# Nanobody edits against a Ruegeria phosphopantetheine-binding protein

The site on this phosphopantetheine-binding protein from Ruegeria is mostly helical and mixes hydrophobic side chains with polar and charged ones. A binder has to cover the greasy parts without stripping water from polar groups that it cannot pair. All structures here are computed, and every verdict on binding comes from calculated interface scores, not from experiment.

Target sequence, possibly a single domain: MEKRPTLETIRKDVLSFLDDVPDDHENLLDYGLNSIEFMTLVARWEAKGIRADFNSLARNPTMGAILSVLGDQLAAAGDLIDG

Starting nanobody: QVQLVESGGGLVQTGGSLRLSCAASGRTSDIDAFGWFRQAPGKEREFVSSIDTSRGKTFYANSVKGRFTISRDNAKNTVYLQMNSLKAEDTAVYYCAAVEVYSDDDGNRVMQFYWGQGTQVTVSS

Modelled complex:
């Protein structure tokens, strides 16, 4: 049984690869996220029904951009609360 | 600045094997990782496997673990996907991807993805 992600789940997924918690505008690559971990994150979200824009996120790899892009898609699906 | 050309797709029976190749050319020295993705008709593109260029660390989607193996030939700038025990649900166009990590003009580290044109894999029962 697959649960839809929430913004909290998305944040936890990203933070699981990091030692420190960056501010939402700070570059995740500077905090230790590598390209393989990025691919893994996007693939996990896509497997749960999120249509991630790889190119947009890759050019601005910040927590804020991730939550904004994925939040818009969760809102379009009408279910940001469903955890 | 990076071109990727996939090959090795084709028609194969369930339970069979196939090996895909992805040849990279152009400015390949800054490539951080290679990956394989696939897209079946009417479905979203999904991650299959990836390998980093520094340590050779590999990752696999759960649906292919134990059946597919990604590997790399550094001398030829070529990445392979060995697909064993193929199933009908493996039918898809398989795309090679490469990721370059670089600093933009403002000093921000970013990633650039490059994609191949895809190669068709069809698994018949």
């Amino acid at each position: 049984m697959e649960k839809r992600p929430t913004l909290e789940t998305i944040r936890k997924d990203v933070l699981s690869f990091l030692d420190d918690v960056p501010d939402d505008h700070e570059n995740l690559l500077d905090y230790g996220l590598n390209s393989i971990e990025f691919m893994t994150l996007v693939a996990r979200w896509e497997a749960k029904g999120i249509r991630a824009d790889f190119n947009s996120l890759a050019r601005n790899p910040t927590m804020g951009a991730i939550l904004s892009v994925l939040g818009d898609q969760l809102a379009a699906a009408g279910d940001l609360i469903d955890g | 600045q990076v071109q990727l050309v996939e090959s090795g797709g084709g028609l194969v029976q369930t339970g069979g094997s196939l090996r895909l190749s992805c040849a990279a050319s152009g400015r390949t020295s800054d490539i951080d990782a290679f990956g394989w993705f696939r897209q079946a008709p009417g479905k979203e593109r999904e991650f299959v496997s990836s390998i980093d260029t520094s340590r050779g660390k590999t990752f696999y989607a759960n649906s292919v673990k134990g059946r597919f193996t990604i590997s790399r030939d550094n001398a030829k700038n070529t990445v392979y996907l060995q697909m064993n025990s193929l199933k009908a649900e493996d039918t898809a166009v398989y795309y090679c991807a490469a990721v370059e990590v670089y600093s933009d003009d403002d000093g921000n580290r970013v990633m650039q993805f490059y994609w191949g044109q895809g190669t068709q894999v069809t698994v018949s029962s």

Numbering runs sequentially along each chain, not by an antibody scheme. Each step edits the nanobody and is compared with the working design, the best so far.

## Step 1: A33S/E100V

Ala33 in CDR1 rests against target Ile36, while Glu100 in CDR3 has no steady contact. The modelled interface improves, and both edits enter the working design. Ser33 hydrogen-bonds to target Ser35, and binder Phe47 and Ser50 reach target Met39. The new hydroxyl is a plausible cause, though Val100, still out of contact, could also contribute.

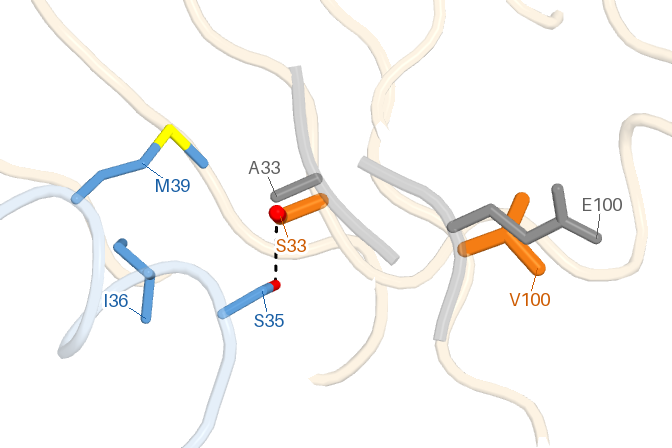
A33S/E100V with target Ser35, Ile36 and Met39; in close-ups, old side chains are gray, new ones orange and target residues blue. These views use one predicted model apiece and draw its polar contacts as dashes; the discussion ignores those that don't recur across predictions.

## Step 2: I31L

Ile31 in CDR1 makes no lasting contact with the target. The score is essentially unchanged, so the edit is dropped. Leu31 also stays clear, and contacts elsewhere rearrange without net benefit.

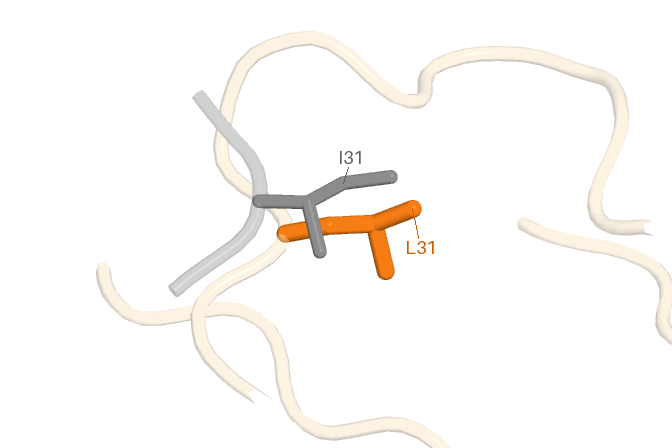
I31L, with no target residue near enough to draw.

## Step 3: S33T

Ser33 holds the hydrogen bond to target Ser35. The threonine variant is inferior by the score and is discarded. Thr33 leans on target Ile36 and loses the bond, perhaps because its methyl group turns the hydroxyl away.

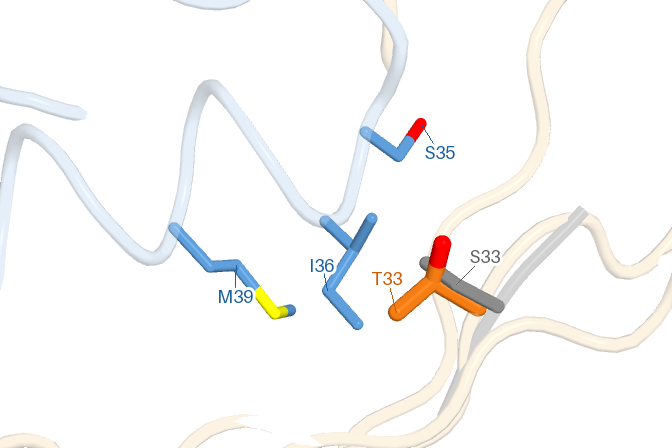
S33T with target Ser35, Ile36 and Met39.

## Step 4: I31L/K57N/Y102F

Lys57 in CDR2 lies against target Ile36; Ile31 and CDR3's Tyr102 have no steady partners. This combination is superior by the score and is carried forward. Asn57 only grazes Ile36, and the other edited residues remain out of contact. Elsewhere, binder Gln112 gains hydrogen bonds to target Asn55 and Arg59, and the backbone of binder Phe113 bonds to Asn55. These may explain the gain, but no single edit can be credited.

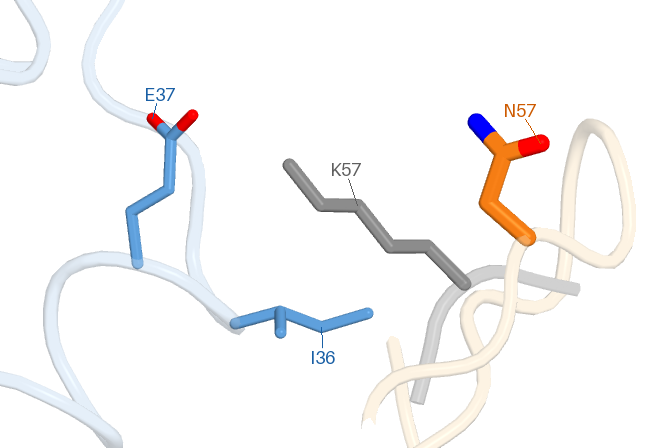
K57N with target Ile36 and Glu37.

## Step 5: I51V/V101A

Ile51 in CDR2 brushes target Ile36, and Val101 in CDR3 brushes target Leu29 and Ser35. The modelled interface deteriorates, and neither edit is kept. Both shorter side chains lose touch, and binder Asp52 leaves Ile36. The lost bulk may have supported the loops.

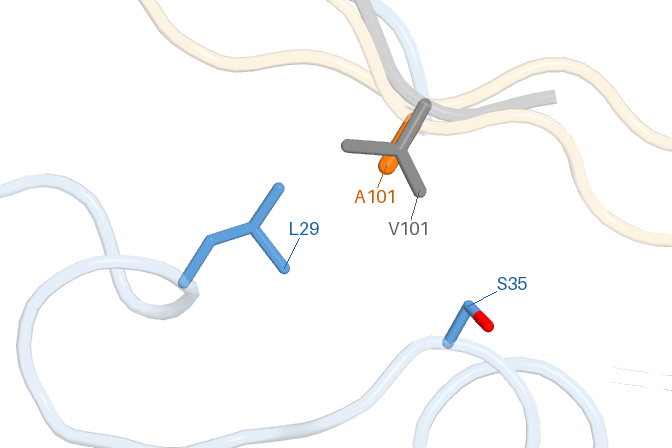
V101A with target Leu29 and Ser35.

## Step 6: N108L/F113W

In CDR3, Asn108 grazes target Asn27. Phe113 nestles among target Phe38, Met39, Phe54 and Ala58, with its backbone bonded to Asn55. The pair is far inferior by the score and is rejected. Leu108 still grazes Asn27, but Trp113 retains only Phe38 and Met39. The indole may be too large for this pocket, although its effect is not isolated.

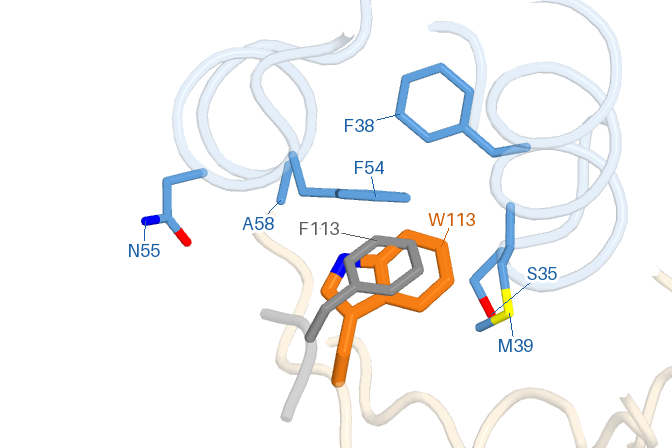
F113W with target Ser35, Phe38, Met39, Phe54, Asn55 and Ala58.

## Step 7: D32E/V99I/V110A

Asp32 in CDR1 hydrogen-bonds to target Ser35. In CDR3, Val99 touches that serine and Val110 touches target Arg59. The modelled interface deteriorates, so the working design stands. Glu32 stays against Ser35 without the hydrogen bond, Ile99 extends to target Met39, and Ala110 still meets Arg59. The lost bond is one possible cause.

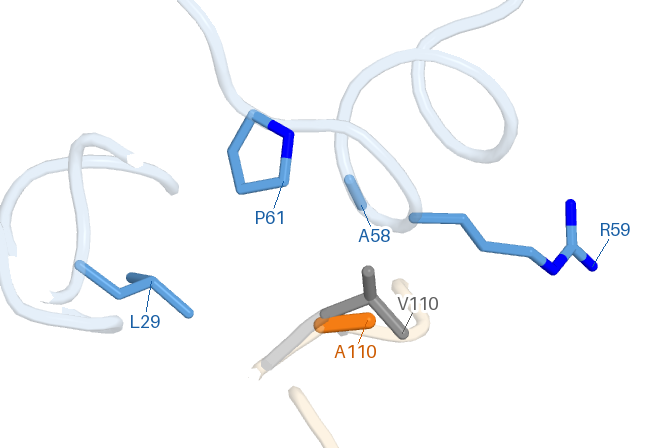
V110A with target Leu29, Ala58, Arg59 and Pro61.

## Step 8: M111N

Met111 in CDR3 fits among target Leu29, Ser35, Phe38 and Ala58, and shares a backbone hydrogen bond with Ala58. The modelled interface deteriorates sharply, and the edit is discarded. The prediction no longer places the nanobody reliably, so new contacts cannot be read. A short polar amide is probably a poor substitute for flexible methionine in this largely hydrophobic hollow.

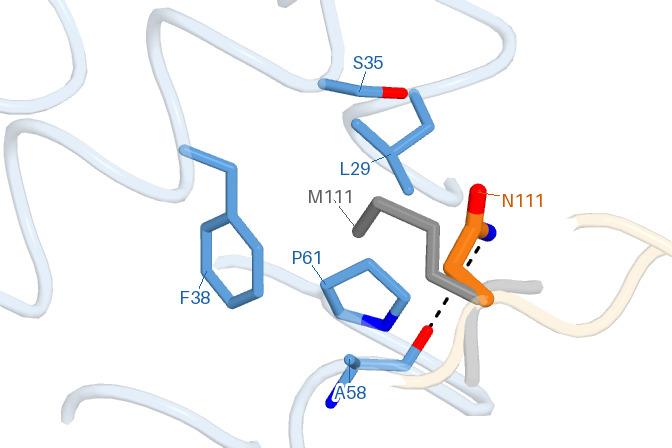
M111N with target Leu29, Ser35, Phe38, Ala58 and Pro61.

## Step 9: D30N/F34Y

Neither Asp30 nor Phe34, both in the binder's CDR1, steadily touches the target. The variant is superior by the score and becomes the working design. Asn30 remains away, and Tyr34 only skims target Met39. Removing a negative charge might suit this acidic target, but the contacts do not explain the gain.

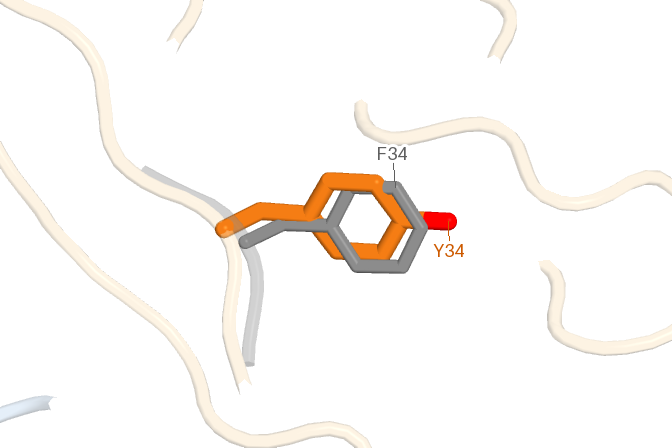
F34Y, with no target residue near enough to draw.

## Step 10: T53I

Thr53 in CDR2 has no regular target partner. The modelled interface improves, and the edit is retained. Ile53 has no partner either, but binder Phe37 and Phe113 gain packing on target Phe54, and binder Ser50 on Met39, while some other contacts fade. The effect is probably indirect, perhaps through loop shape.

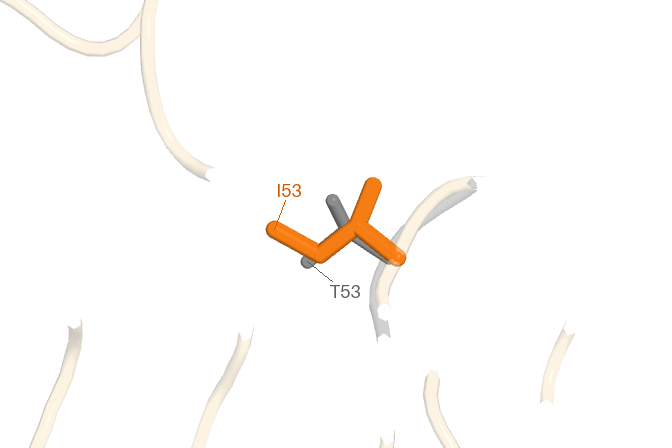
T53I, with no target residue within drawing range.

## Step 11: V110W/Q112S

Val110 rests on target Arg59, and Gln112 hydrogen-bonds to target Asn55 and Arg59. The result is inferior by the score and is set aside. Trp110 keeps its contact, but Ser112 loses its bonds and binder Phe102 leaves Arg59. Serine is probably too short to bridge those polar partners, though tryptophan may share the cost.

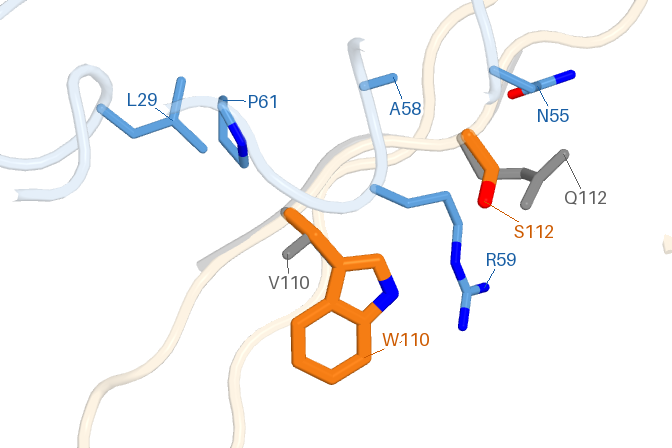
V110W/Q112S with target Leu29, Asn55, Ala58, Arg59 and Pro61.

## Step 12: V99N/F113V

Val99 sits against target Ser35, and Phe113 occupies the hydrophobic pocket. The modelled interface deteriorates greatly, and both edits are dropped. Val113 keeps target Phe38, Phe54 and the backbone bond, but loses Met39 and Ala58. Asn99 brings an amide against Met39. An underfilled pocket and a poorly paired polar group could both matter.

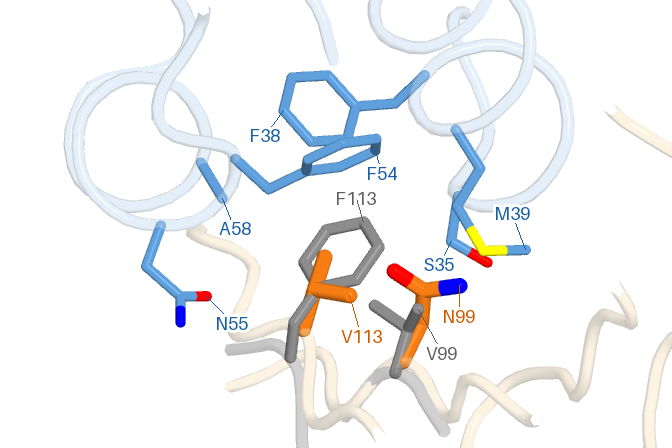
V99N/F113V with target Ser35, Phe38, Met39, Phe54, Asn55 and Ala58.

## Step 13: G35T/R109Y

Gly35 in CDR1 lightly touches target Met39. Arg109 in CDR3 lies on target Leu29 and hydrogen-bonds to its backbone, while its own backbone bonds to target Asn27. Far inferior by the score, the pair is rejected. Tyr109 loses the bond to Leu29 but keeps the other contacts. Thr35 still skims Met39, while binder Phe37 and Ser50 lose packing. The missing bond or crowding at the former glycine may be responsible.

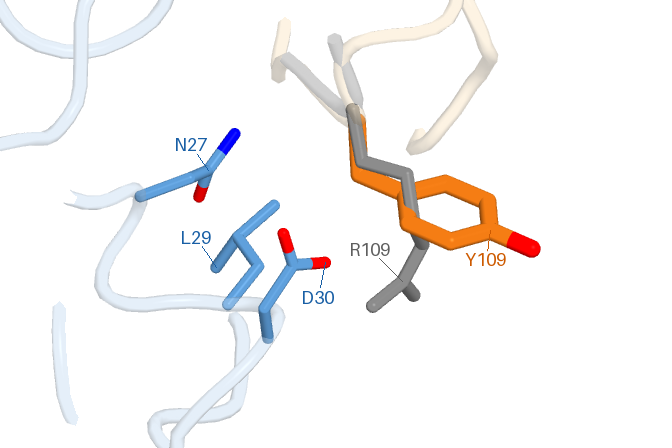
R109Y with target Asn27, Leu29 and Asp30.

## Step 14: D32T

Asp32 is hydrogen-bonded to target Ser35. With threonine the modelled interface deteriorates, so aspartate stays. Thr32 preserves the bond, although binder Phe59 leaves target Glu37. Together with the glutamate variant, this suggests that both charge and short reach matter.

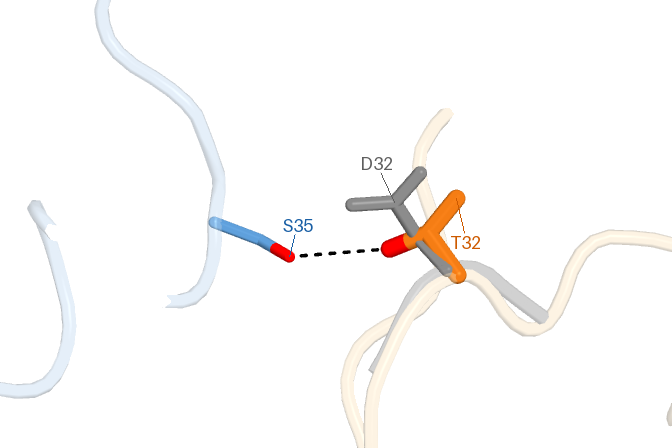
D32T with target Ser35.

## Step 15: V99Y

Val99 contacts target Ser35. The variant is far inferior by the score and is not adopted. Tyr99 also reaches target Met39, but binder Phe37, Phe47 and Ser50 lose target Phe54, Ala43 and Met39, respectively. The ring probably pushes the surfaces out of register. Isoleucine and asparagine here also reached Met39 in inferior designs.

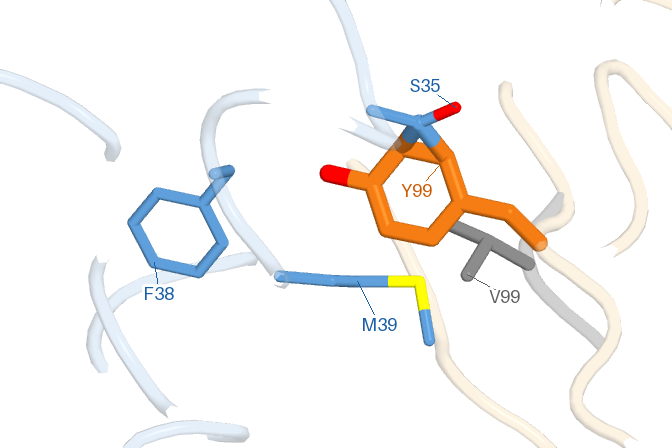
V99Y with target Ser35, Phe38 and Met39.

## Step 16: Y34L/S50R/F113Y

Tyr34 skims target Met39, Ser50 in CDR2 touches target Ile36 and Met39, and Phe113 fills its pocket. The modelled interface deteriorates markedly, and none of the edits is kept. Tyr113 preserves the pocket contacts and adds a hydrogen bond to the backbone of target Ser35. Leu34 and Arg50 both lose Met39. A bulky charge beside Ile36 may be costly, so tyrosine cannot be judged separately.

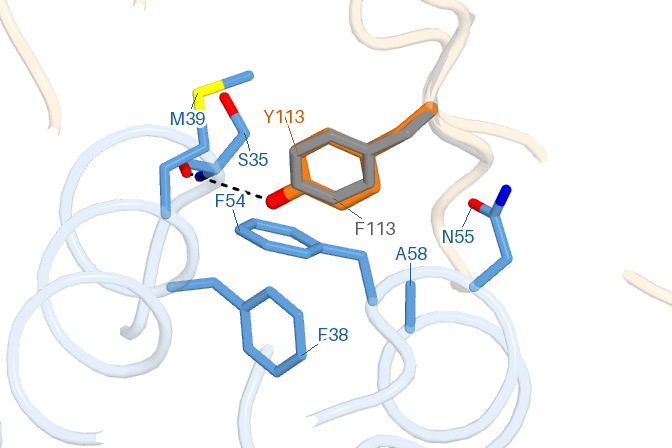
F113Y with target Ser35, Phe38, Met39, Phe54, Asn55 and Ala58.

## Step 17: G35D/N108H

Gly35 and Asn108 lightly touch target Met39 and Asn27, respectively. This pair is far inferior by the score and is discarded. Asp35 sets a carboxylate near target Ile36 and Met39, while His108 grazes target Asn27 and Asp30. As with Thr35, binder Phe37 and Ser50 lose packing, which hints that this position has no room for a side chain.

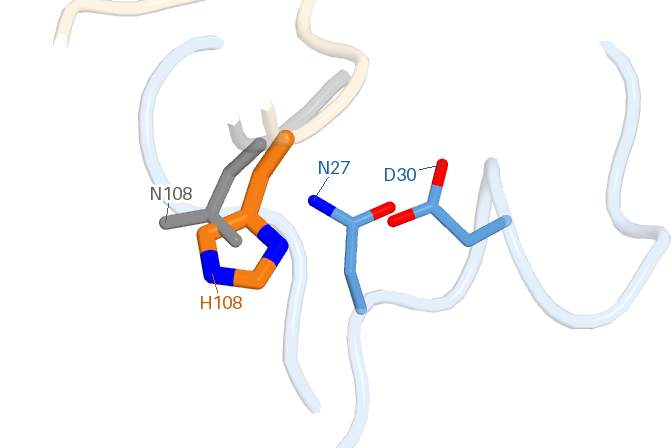
N108H with target Asn27 and Asp30.

## The resulting design

The best design is the one from step 10, carrying D30N/I31L/A33S/F34Y/T53I/K57N/E100V/Y102F. It is far superior to the start by the score, and its interface is predicted with confidence.

Final sequence: QVQLVESGGGLVQTGGSLRLSCAASGRTSNLDSYGWFRQAPGKEREFVSSIDISRGNTFYANSVKGRFTISRDNAKNTVYLQMNSLKAEDTAVYYCAAVVVFSDDDGNRVMQFYWGQGTQVTVSS

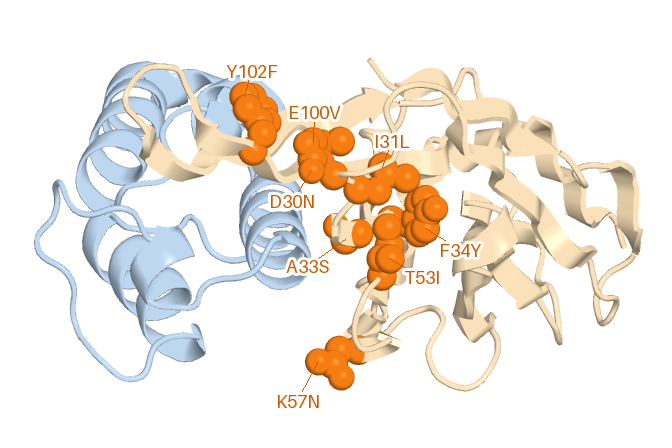
The final complex, with the target pale blue, the binder pale orange and side chains that differ from the start as orange spheres.

## What this target wants

The predictions favor a hydrophobic core in CDR3: Met111 against target Leu29, Phe38 and Ala58, and Phe113 among target Phe38, Met39, Phe54 and Ala58. Framework residues Phe37, Phe47 and Trp115 extend this cover, while Ser50, Asp52 and Phe59 meet target Ile36.

Around the core, they favor polar groups of the right reach: Asp32 and Ser33 for target Ser35, Arg109 for the backbone of target Leu29, and Gln112 for target Asn55 and Arg59. Framework Arg45 pairs with target Glu46. Edits away from the contact surface, such as T53I, can also help the modelled fit.

The clearest things to avoid at binder positions are a short polar residue at 111, a bulky ring at 99, and threonine at 32 or 33. Replacing Phe113 or Gly35 also looks unfavorable, although those edits were only tried alongside others.